# Substitutions in a minibinder against a HicB-like antitoxin domain

The target is the HicB-like antitoxin of toxin-antitoxin system domain-containing protein from Synergistes jonesii.

Target sequence: MNKKDMYAFPAVLTIDHEDNDAVLVSFPDLDNCFADGNDFADALEEAREALGNVLYWMEKDGQPIPEPSDIRTIEVHNDSIKTLVAVDMIEFRRAWDTRSVNRTVTLPAWLDEMAKKEQVNFSQALQQALKNKLGIDQSHTPQMV

Starting binder sequence: SRFEFLADIDPDDLSDDEIRDVRRLVKIILLQAETRGDEERAEFFEALAERWSAPVAEAEARQ

Co-folded model of the target and the binder:
Amino acid sequence: MNKKDMYAFPAVLTIDHEDNDAVLVSFPDLDNCFADGNDFADALEEAREALGNVLYWMEKDGQPIPEPSDIRTIEVHNDSIKTLVAVDMIEFRRAWDTRSVNRTVTLPAWLDEMAKKEQVNFSQALQQALKNKLGIDQSHTPQMV
Amino acid sequence: SRFEFLADIDPDDLSDDEIRDVRRLVKIILLQAETRGDEERAEFFEALAERWSAPVAEAEARQ
């Protein structure tokens, strides 16, 4: 198997008791890979999708994909659980290659819609400002400055 | 740096669902920073999450 076709990254899942026990997901190794769900099963499904999408855009952008941390070295607090999330990138590449994609998966929907609506009216400086403010690198927009 | 622009968002420009989404995102970023031991980043996003408590409460009251 090609190493670039299968990935597994550690994720930290935390229950937010202040938000109806929503399960928040972060990836210690990936700066902009986030997910959440209504329970653990929902959160894990969302986490797999988020991971695949982030890795897809890193591949498209030519960004190096970091080596996953050893899950045994990740420290979590009492309300958090650590697990491995695996993704088959062959599946994700096929899905994304057949779509007409007009936004990044790391943008909130409202921000992506606003960027689409105003894109013609904004200078290249705005595109750079959005990228910098969102803290993301898009595979076809890191150099959209 | 990354995602610090969330401090510049005016909740009045957002729908009730978007206000909730922003606070949830801020909390996830905070937790990521804590897991990494990035104390300065964790302090920034902890304060930001607290600032968004009132907009979320107001959005929930409208429902």
């Amino acid at each position: 198997m090609n190493k670039k076709d299968m990935y597994a990254f550690p994720a930290v899942l935390t229950i937010d008791h202040e938000d109806n026990d929503a399960v928040l997901v972060s990836f210690p190794d990936l700066d902009n890979c986030f997910a959440d769900g209504n329970d653990f099963a929902d959160a894990l499904e969302e986490a797999r999708e988020a991971l695949g999408n982030v890795l897809y855009w890193m591949e498209k952008d030519g960004q190096p994909i970091p080596e996953p941390s050893d899950i045994r070295t990740i420290e979590v607090h009492n309300d958090s659980i650590k697990t491995l999330v695996a993704v088959d990138m062959i599946e994700f590449r096929r899905a994304w290659d057949t779509r007409s994609v007009n936004r990044t998966v790391t943008l909130p929907a409202w921000l992506d819609e606003m960027a689409k609506k105003e894109q013609v009216n904004f200078s290249q400086a705005l595109q750079q400002a959005l990228k910098n403010k969102l803290g993301i690198d898009q595979s076809h927009t890191p150099q959209m400055v | 740096s990354r995602f610090e622009f969330l401090a510049d968002i005016d909740p009045d420009d957002l729908s009730d669902d978007e206000i909730r989404d922003v606070r949830r995102l801020v909390k996830i970023i905070l937790l990521q920073a804590e897991t990494r031991g990035d104390e300065e980043r964790a302090e920034f996003f902890e304060a930001l999450a607290e600032r968004w408590s009132a907009p979320v409460a107001e959005a929930e009251a409208r429902q």

Every structure and binding effect described here is a computer prediction, not a measurement.

## The binder's N-terminus and second helix

The R2M/F5E variant is predicted to bind about as well as the starting design, the first baseline. Binder Arg2, in the N-terminal loop, forms a salt bridge with target Asp31, while Phe5 in the first helix rests on target Leu111. Neither replacement keeps a steady contact, but the binder shifts and its Arg36 settles against target Pro28. The lost contacts seem dispensable or compensated, and the baseline stays.

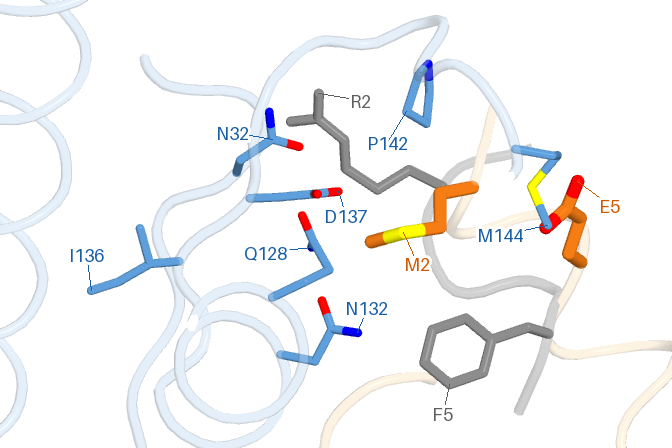
R2M/F5E, with old side chains in gray, new ones in orange and target residues, including Asn32, Gln128 and Met144, in blue. Here and below, any dashes link polar atoms that lie close in one sampled model; the description keeps to bonds found in a majority of the models.

With V22Y, the modelled complex holds together much as before. Position 22 lies in the binder's second helix, and neither valine nor tyrosine makes lasting contact with the target. The pose moves, but the ring finds no partner, and Val22 stays.

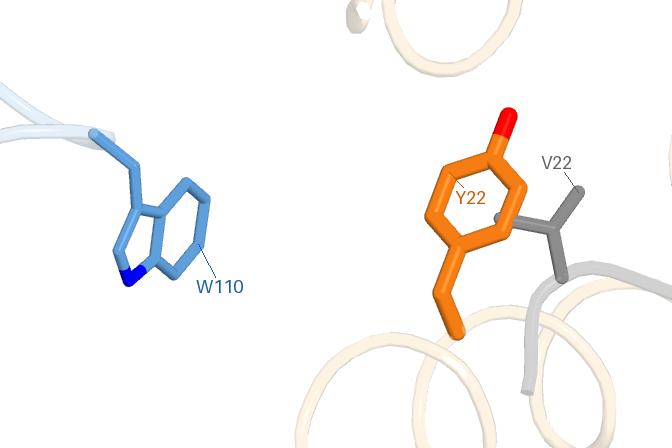
V22Y, shown with target Trp110.

The predicted binding call for Q32L is a gain. Gln32, further along that helix, hydrogen-bonds to the backbone of target Phe27 and Leu30 and touches Phe34. Leucine gives up those bonds and instead nestles against target Ser26, Pro28 and Asp31, while binder Arg2 loses its salt bridge. Hydrogen bonds at an interface must repay the cost of shedding water, so nonpolar packing may be the better bargain here. Leu32 enters the baseline.

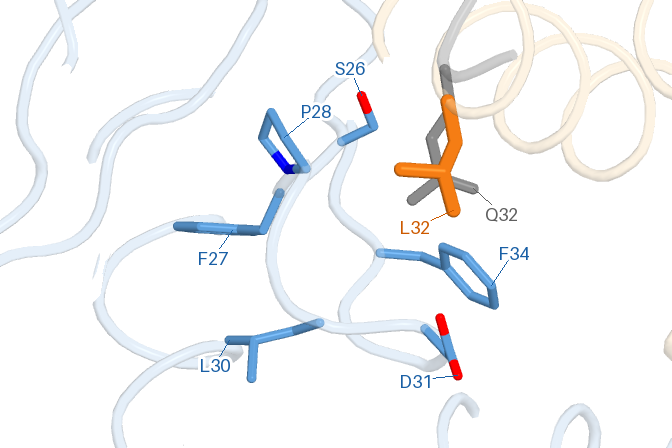
Q32L, with target Ser26, Phe27, Pro28, Leu30, Asp31 and Phe34.

## The third helix and the N-terminal loop

For A49H, the computed outcome relative to the baseline is a large gain. Neither residue at this third-helix position steadily touches the target, so direct contacts cannot explain it. In the shifted pose, binder Phe3 reaches target Asn32, and binder Lys27 and Leu31 lie against target Leu24. The salt bridges from binder Arg23 to target Glu18 and from Lys27 to target Asp16 disappear. Histidine may act indirectly by changing how the helices sit together, and it is carried forward.

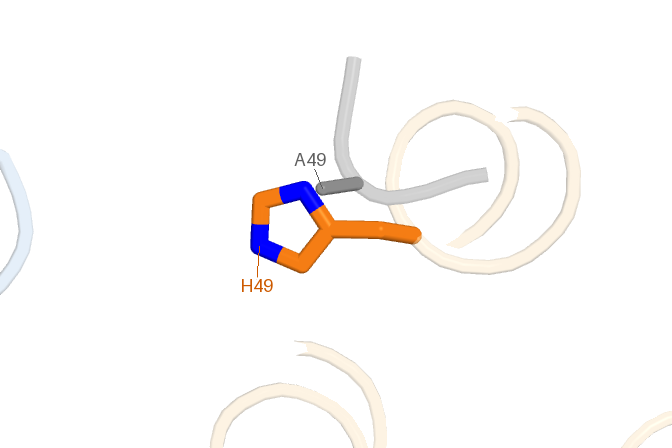
A49H, with no target residue near enough to be drawn.

The F3Y variant is expected to be no different from the baseline in binding. Binder Phe3 leans on target Asn32 and Phe34. Tyrosine keeps the Phe34 contact and trades the other for a hydrogen bond to the backbone of target Asp31, while binder Ile28 slips off target Ser26. The exchange appears to be even, and Phe3 remains.

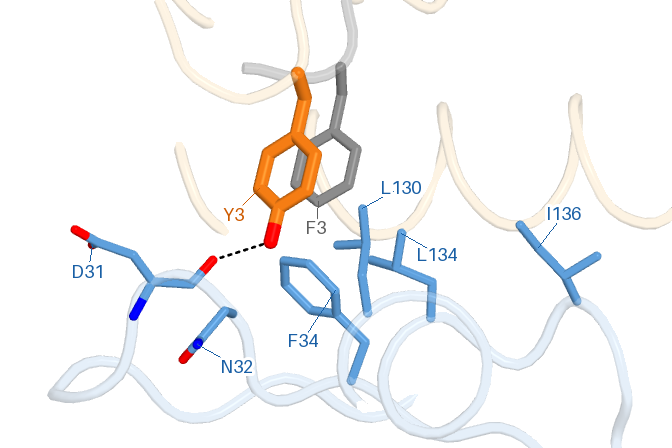
F3Y, with target Asp31, Asn32 and Phe34 among the residues drawn.

## Around target Leu24 and Asp31

Owing to R24E/L25I, the predicted complex weakens sharply. In the baseline's second helix, Arg24 forms salt bridges with target Asp19 and Asp36 and lies along target Leu24, while Leu25 touches target Phe34. The variant cannot be placed reliably on the target, so its contacts are unknown. A glutamate facing aspartates would likely be repelled, although the isoleucine could also contribute. Both substitutions are dropped.

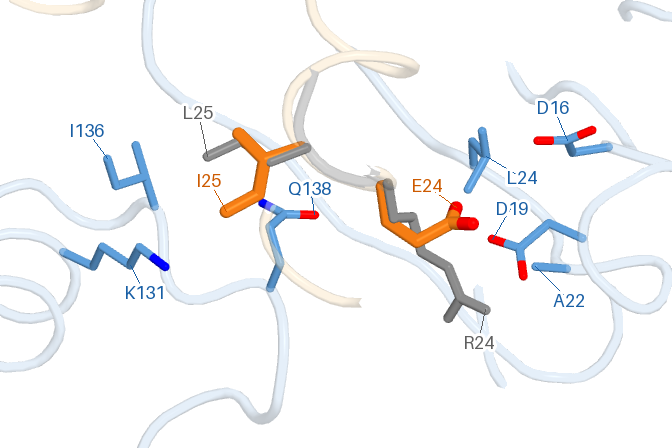
R24E/L25I laid onto the earlier design's pose, with target residues including Asp16, Asp19, Ala22 and Leu24.

For K27L, the computed call is a large loss. Binder Lys27 rests on target Leu24. Leucine keeps that contact and also meets target Asp16, while binder Arg23 gains salt bridges to target Asp16 and Glu18, and Ile28 leaves target Ser26. These contacts do not readily account for the drop. Lysine's positive charge may suit this acidic region even without a steady salt bridge, and Lys27 stays.

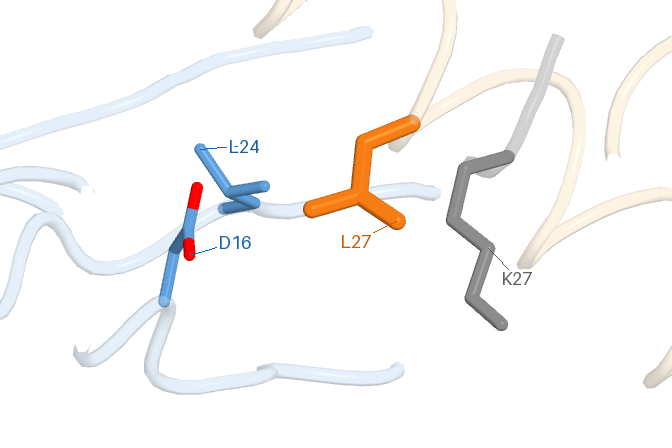
K27L, with target Asp16 and Leu24.

Set against the baseline, L31Y comes out as a large predicted loss. Binder Leu31 sits on Thr14 and Leu24, both in strands of the target. Tyrosine touches the same residues, but the pose changes. The contacts leave the cause open, though a long, rigid ring may fit this surface less well than a compact aliphatic side chain. Leu31 is retained.

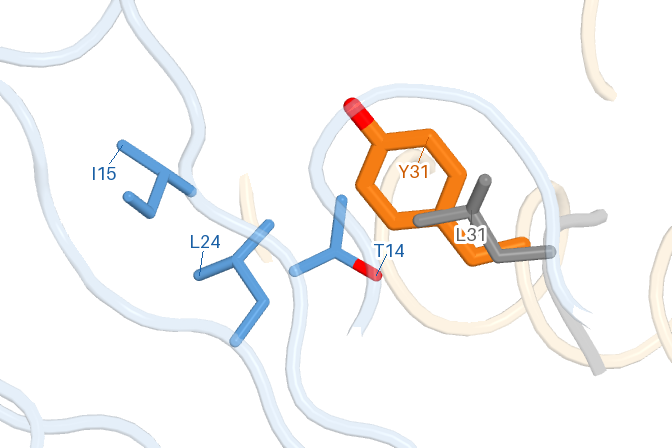
L31Y, with target Thr14, Ile15 and Leu24.

The R2N variant is modelled as binding on a par with the baseline. Binder Arg2 only grazes target Asp31 and Asn32 at this stage, and asparagine has no steady partner. Binder Arg23 regains its salt bridge to target Glu18 as the pose adjusts. There seems to be little to lose at position 2, and the baseline is unchanged.

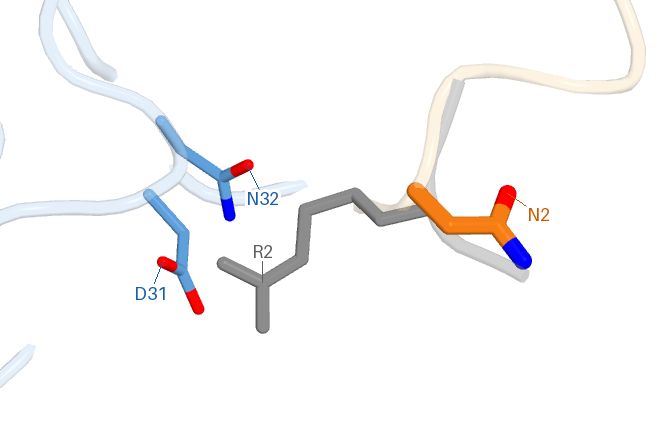
R2N, with target Asp31 and Asn32.

## Along target Phe34 and the Pro28 loop

With L25F/L32H, the computed complex strengthens. Binder Phe25 takes over leucine's contact with target Phe34, bringing aromatic rings together. Binder Leu32 touches target Ser26, Pro28 and Phe34, whereas histidine touches Ser26, Asp31 and Phe34 and restores the hydrogen bonds to the backbone of Phe27 and Leu30. Elsewhere, binder Phe5 meets target Leu111 and Phe122, and binder Arg36 exchanges its salt bridge with target Asp31 for packing on Pro28.

Histidine may combine the benefits of packing and hydrogen bonding, but its effect cannot be separated from that of Phe25. Both join the baseline.

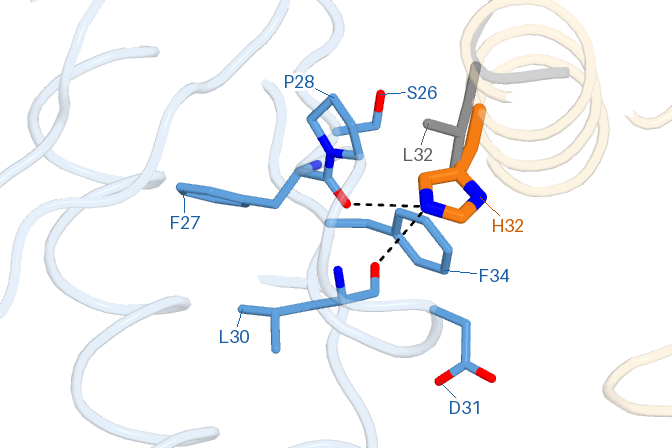
L32H, with target Ser26, Phe27, Pro28, Leu30, Asp31 and Phe34.

The binding prediction for F3M/R24M/E34P is a large loss, and no trustworthy pose emerges. The candidate removes binder Phe3's ring from target Phe34 and binder Arg24's charge from target Asp19 and Asp36. Binder Glu34 only brushes target His77, but proline in its place could disrupt the second helix, since it lacks a backbone amide hydrogen. Any of these could be responsible, although the result echoes the earlier candidate lacking Arg24. None is kept.

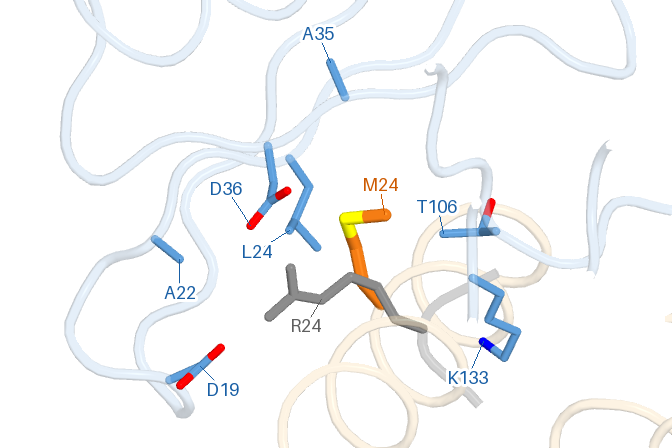
R24M, with target residues including Asp19, Leu24 and Asp36.

Compared with the baseline, the modelled outcome for D21L/I28Y is a loss. In the binder's second helix, Asp21 touches target Lys133, while leucine finds no stable partner. Tyr28 keeps isoleucine's contacts with target Leu24 and Phe34, extends to Ala35 and hydrogen-bonds to Asp36. As the binder moves, however, its Phe5 leaves target Leu111 and Phe122, and its Arg36 loses a hydrogen bond to the backbone of target Pro28, which His32 picks up. Tyrosine's bulk may displace the helix, but Leu21 could share the blame. The baseline stays.

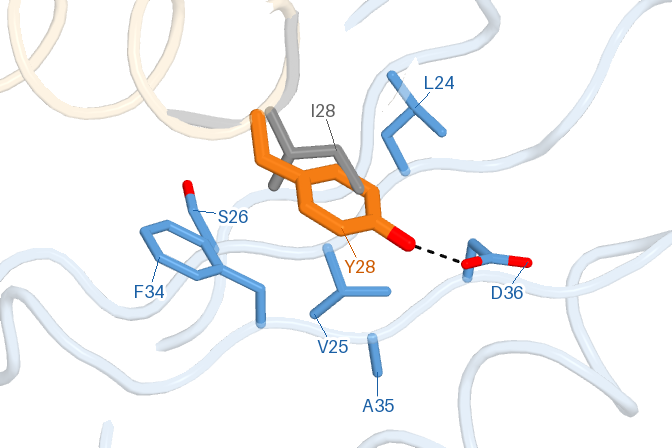
I28Y, with target Leu24, Val25, Ser26, Phe34, Ala35 and Asp36.

The R36F variant is predicted to be a much weaker binder than the baseline. Binder Arg36 lies against target Pro28 and hydrogen-bonds to its backbone. Phenylalanine cannot donate that bond and scarcely reaches the proline, while binder Arg2 and Phe5 also lose contacts. This loop appears to prefer a long, flexible hydrogen-bond donor, so Arg36 remains.

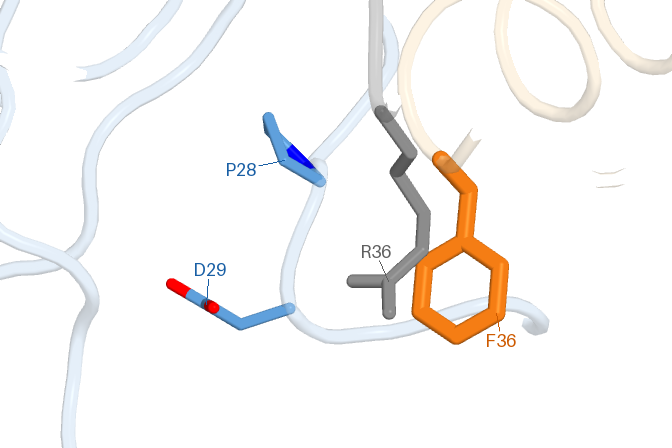
R36F, with target Pro28 and Asp29.

Owing to R2P/H32Q, the modelled complex weakens. Binder Arg2, which in this baseline again forms a salt bridge with target Asp31, gives way to a proline with no steady contact. Gln32 preserves histidine's backbone hydrogen bonds and its packing on target Ser26 and Phe34, but no longer touches Asp31. Binder Arg23 and Arg36 gain salt bridges. Earlier changes at position 2 were tolerated, which points tentatively to the missing histidine ring, though proline may have its own cost. Neither substitution is adopted.

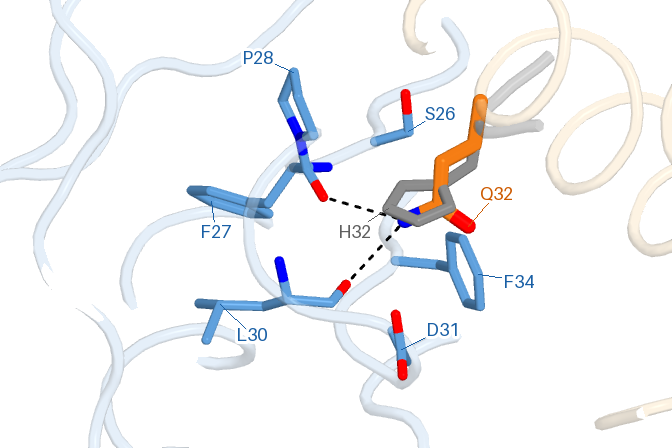
H32Q, with target Ser26, Phe27, Pro28, Leu30, Asp31 and Phe34.

## Near target Leu24 and Asp36

The computed call for I28M/S53N/A54E is a gain. Binder Met28 lies on target Leu24 and Phe34, as isoleucine does, while positions 53 and 54 in the third helix make no steady target contact before or after. In the adjusted pose, binder Arg23 hydrogen-bonds to the backbone of target Glu18, and His32 adds packing and a backbone hydrogen bond at target Pro28. Flexible methionine may let the helix seat more closely, but the distant substitutions could matter too. All three pass into the baseline.

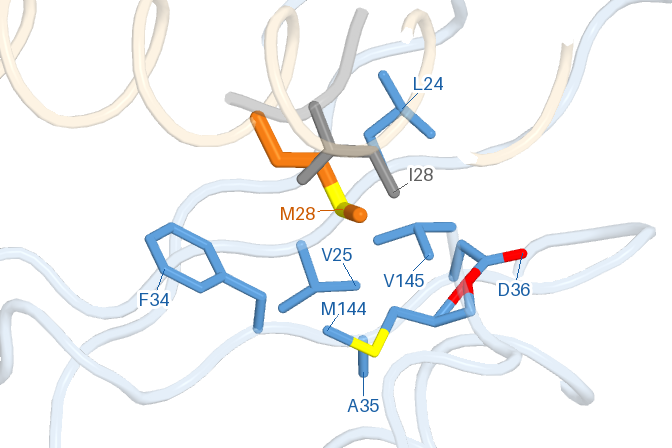
I28M, with target residues including Leu24, Phe34 and Asp36.

For D21Y, the predicted result against the baseline is a wash. Binder Asp21 now has no lasting target contact, whereas tyrosine reaches target Asp36, resting on it and forming a hydrogen bond. A bond at the edge of the interface may offer little over one to water. Asp21 stays.

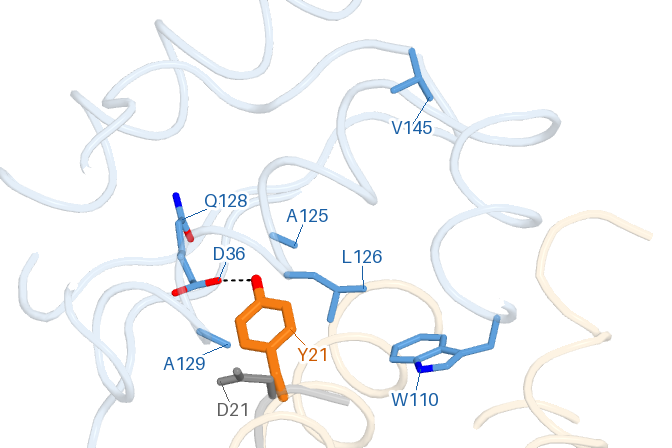
D21Y, with target residues including Asp36, Trp110 and Leu126.

## The whole interface

The best design carries L25F/I28M/Q32H/A49H/S53N/A54E. It is predicted to bind far better than the starting design, and its interface is modelled with confidence.

Final binder sequence: SRFEFLADIDPDDLSDDEIRDVRRFVKMILLHAETRGDEERAEFFEALHERWNEPVAEAEARQ

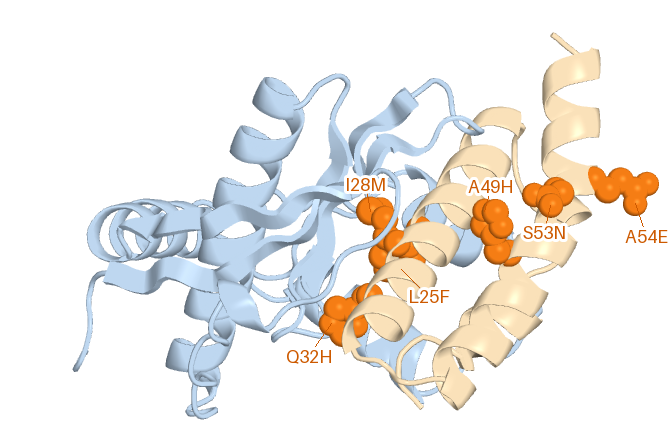
The final complex, with the target in pale blue, the binder in pale orange and side chains that differ from the start as orange spheres.

The predictions favor a binder whose second helix lays nonpolar side chains across the target's strands. Binder Phe25, Met28 and Ile29, helped by Phe3, cover target Phe34, while Met28 and Leu31 cover target Leu24. Position 31 prefers leucine to tyrosine, and position 28 may likewise prefer an aliphatic side chain.

At one end of this patch, the predictions favor positive charge, with binder Arg24 facing target Asp19 and Asp36, and Lys27 close to the same acidic region. At the other, they favor side chains that both pack and hydrogen-bond to the backbone around target Pro28, as binder His32 and Arg36 do. Hydrogen bonding alone seems insufficient, since leucine outperforms glutamine at position 32. Away from the interface, His49 brings a large predicted benefit whose cause remains uncertain.

The models argue against removing the basic residues at binder positions 24, 27 and 36, placing tyrosine at 31 and, less certainly, putting proline in the second helix. Peripheral positions 2, 21 and 22 tolerate some change, but none of the substitutions tried there offers a predicted gain on its own.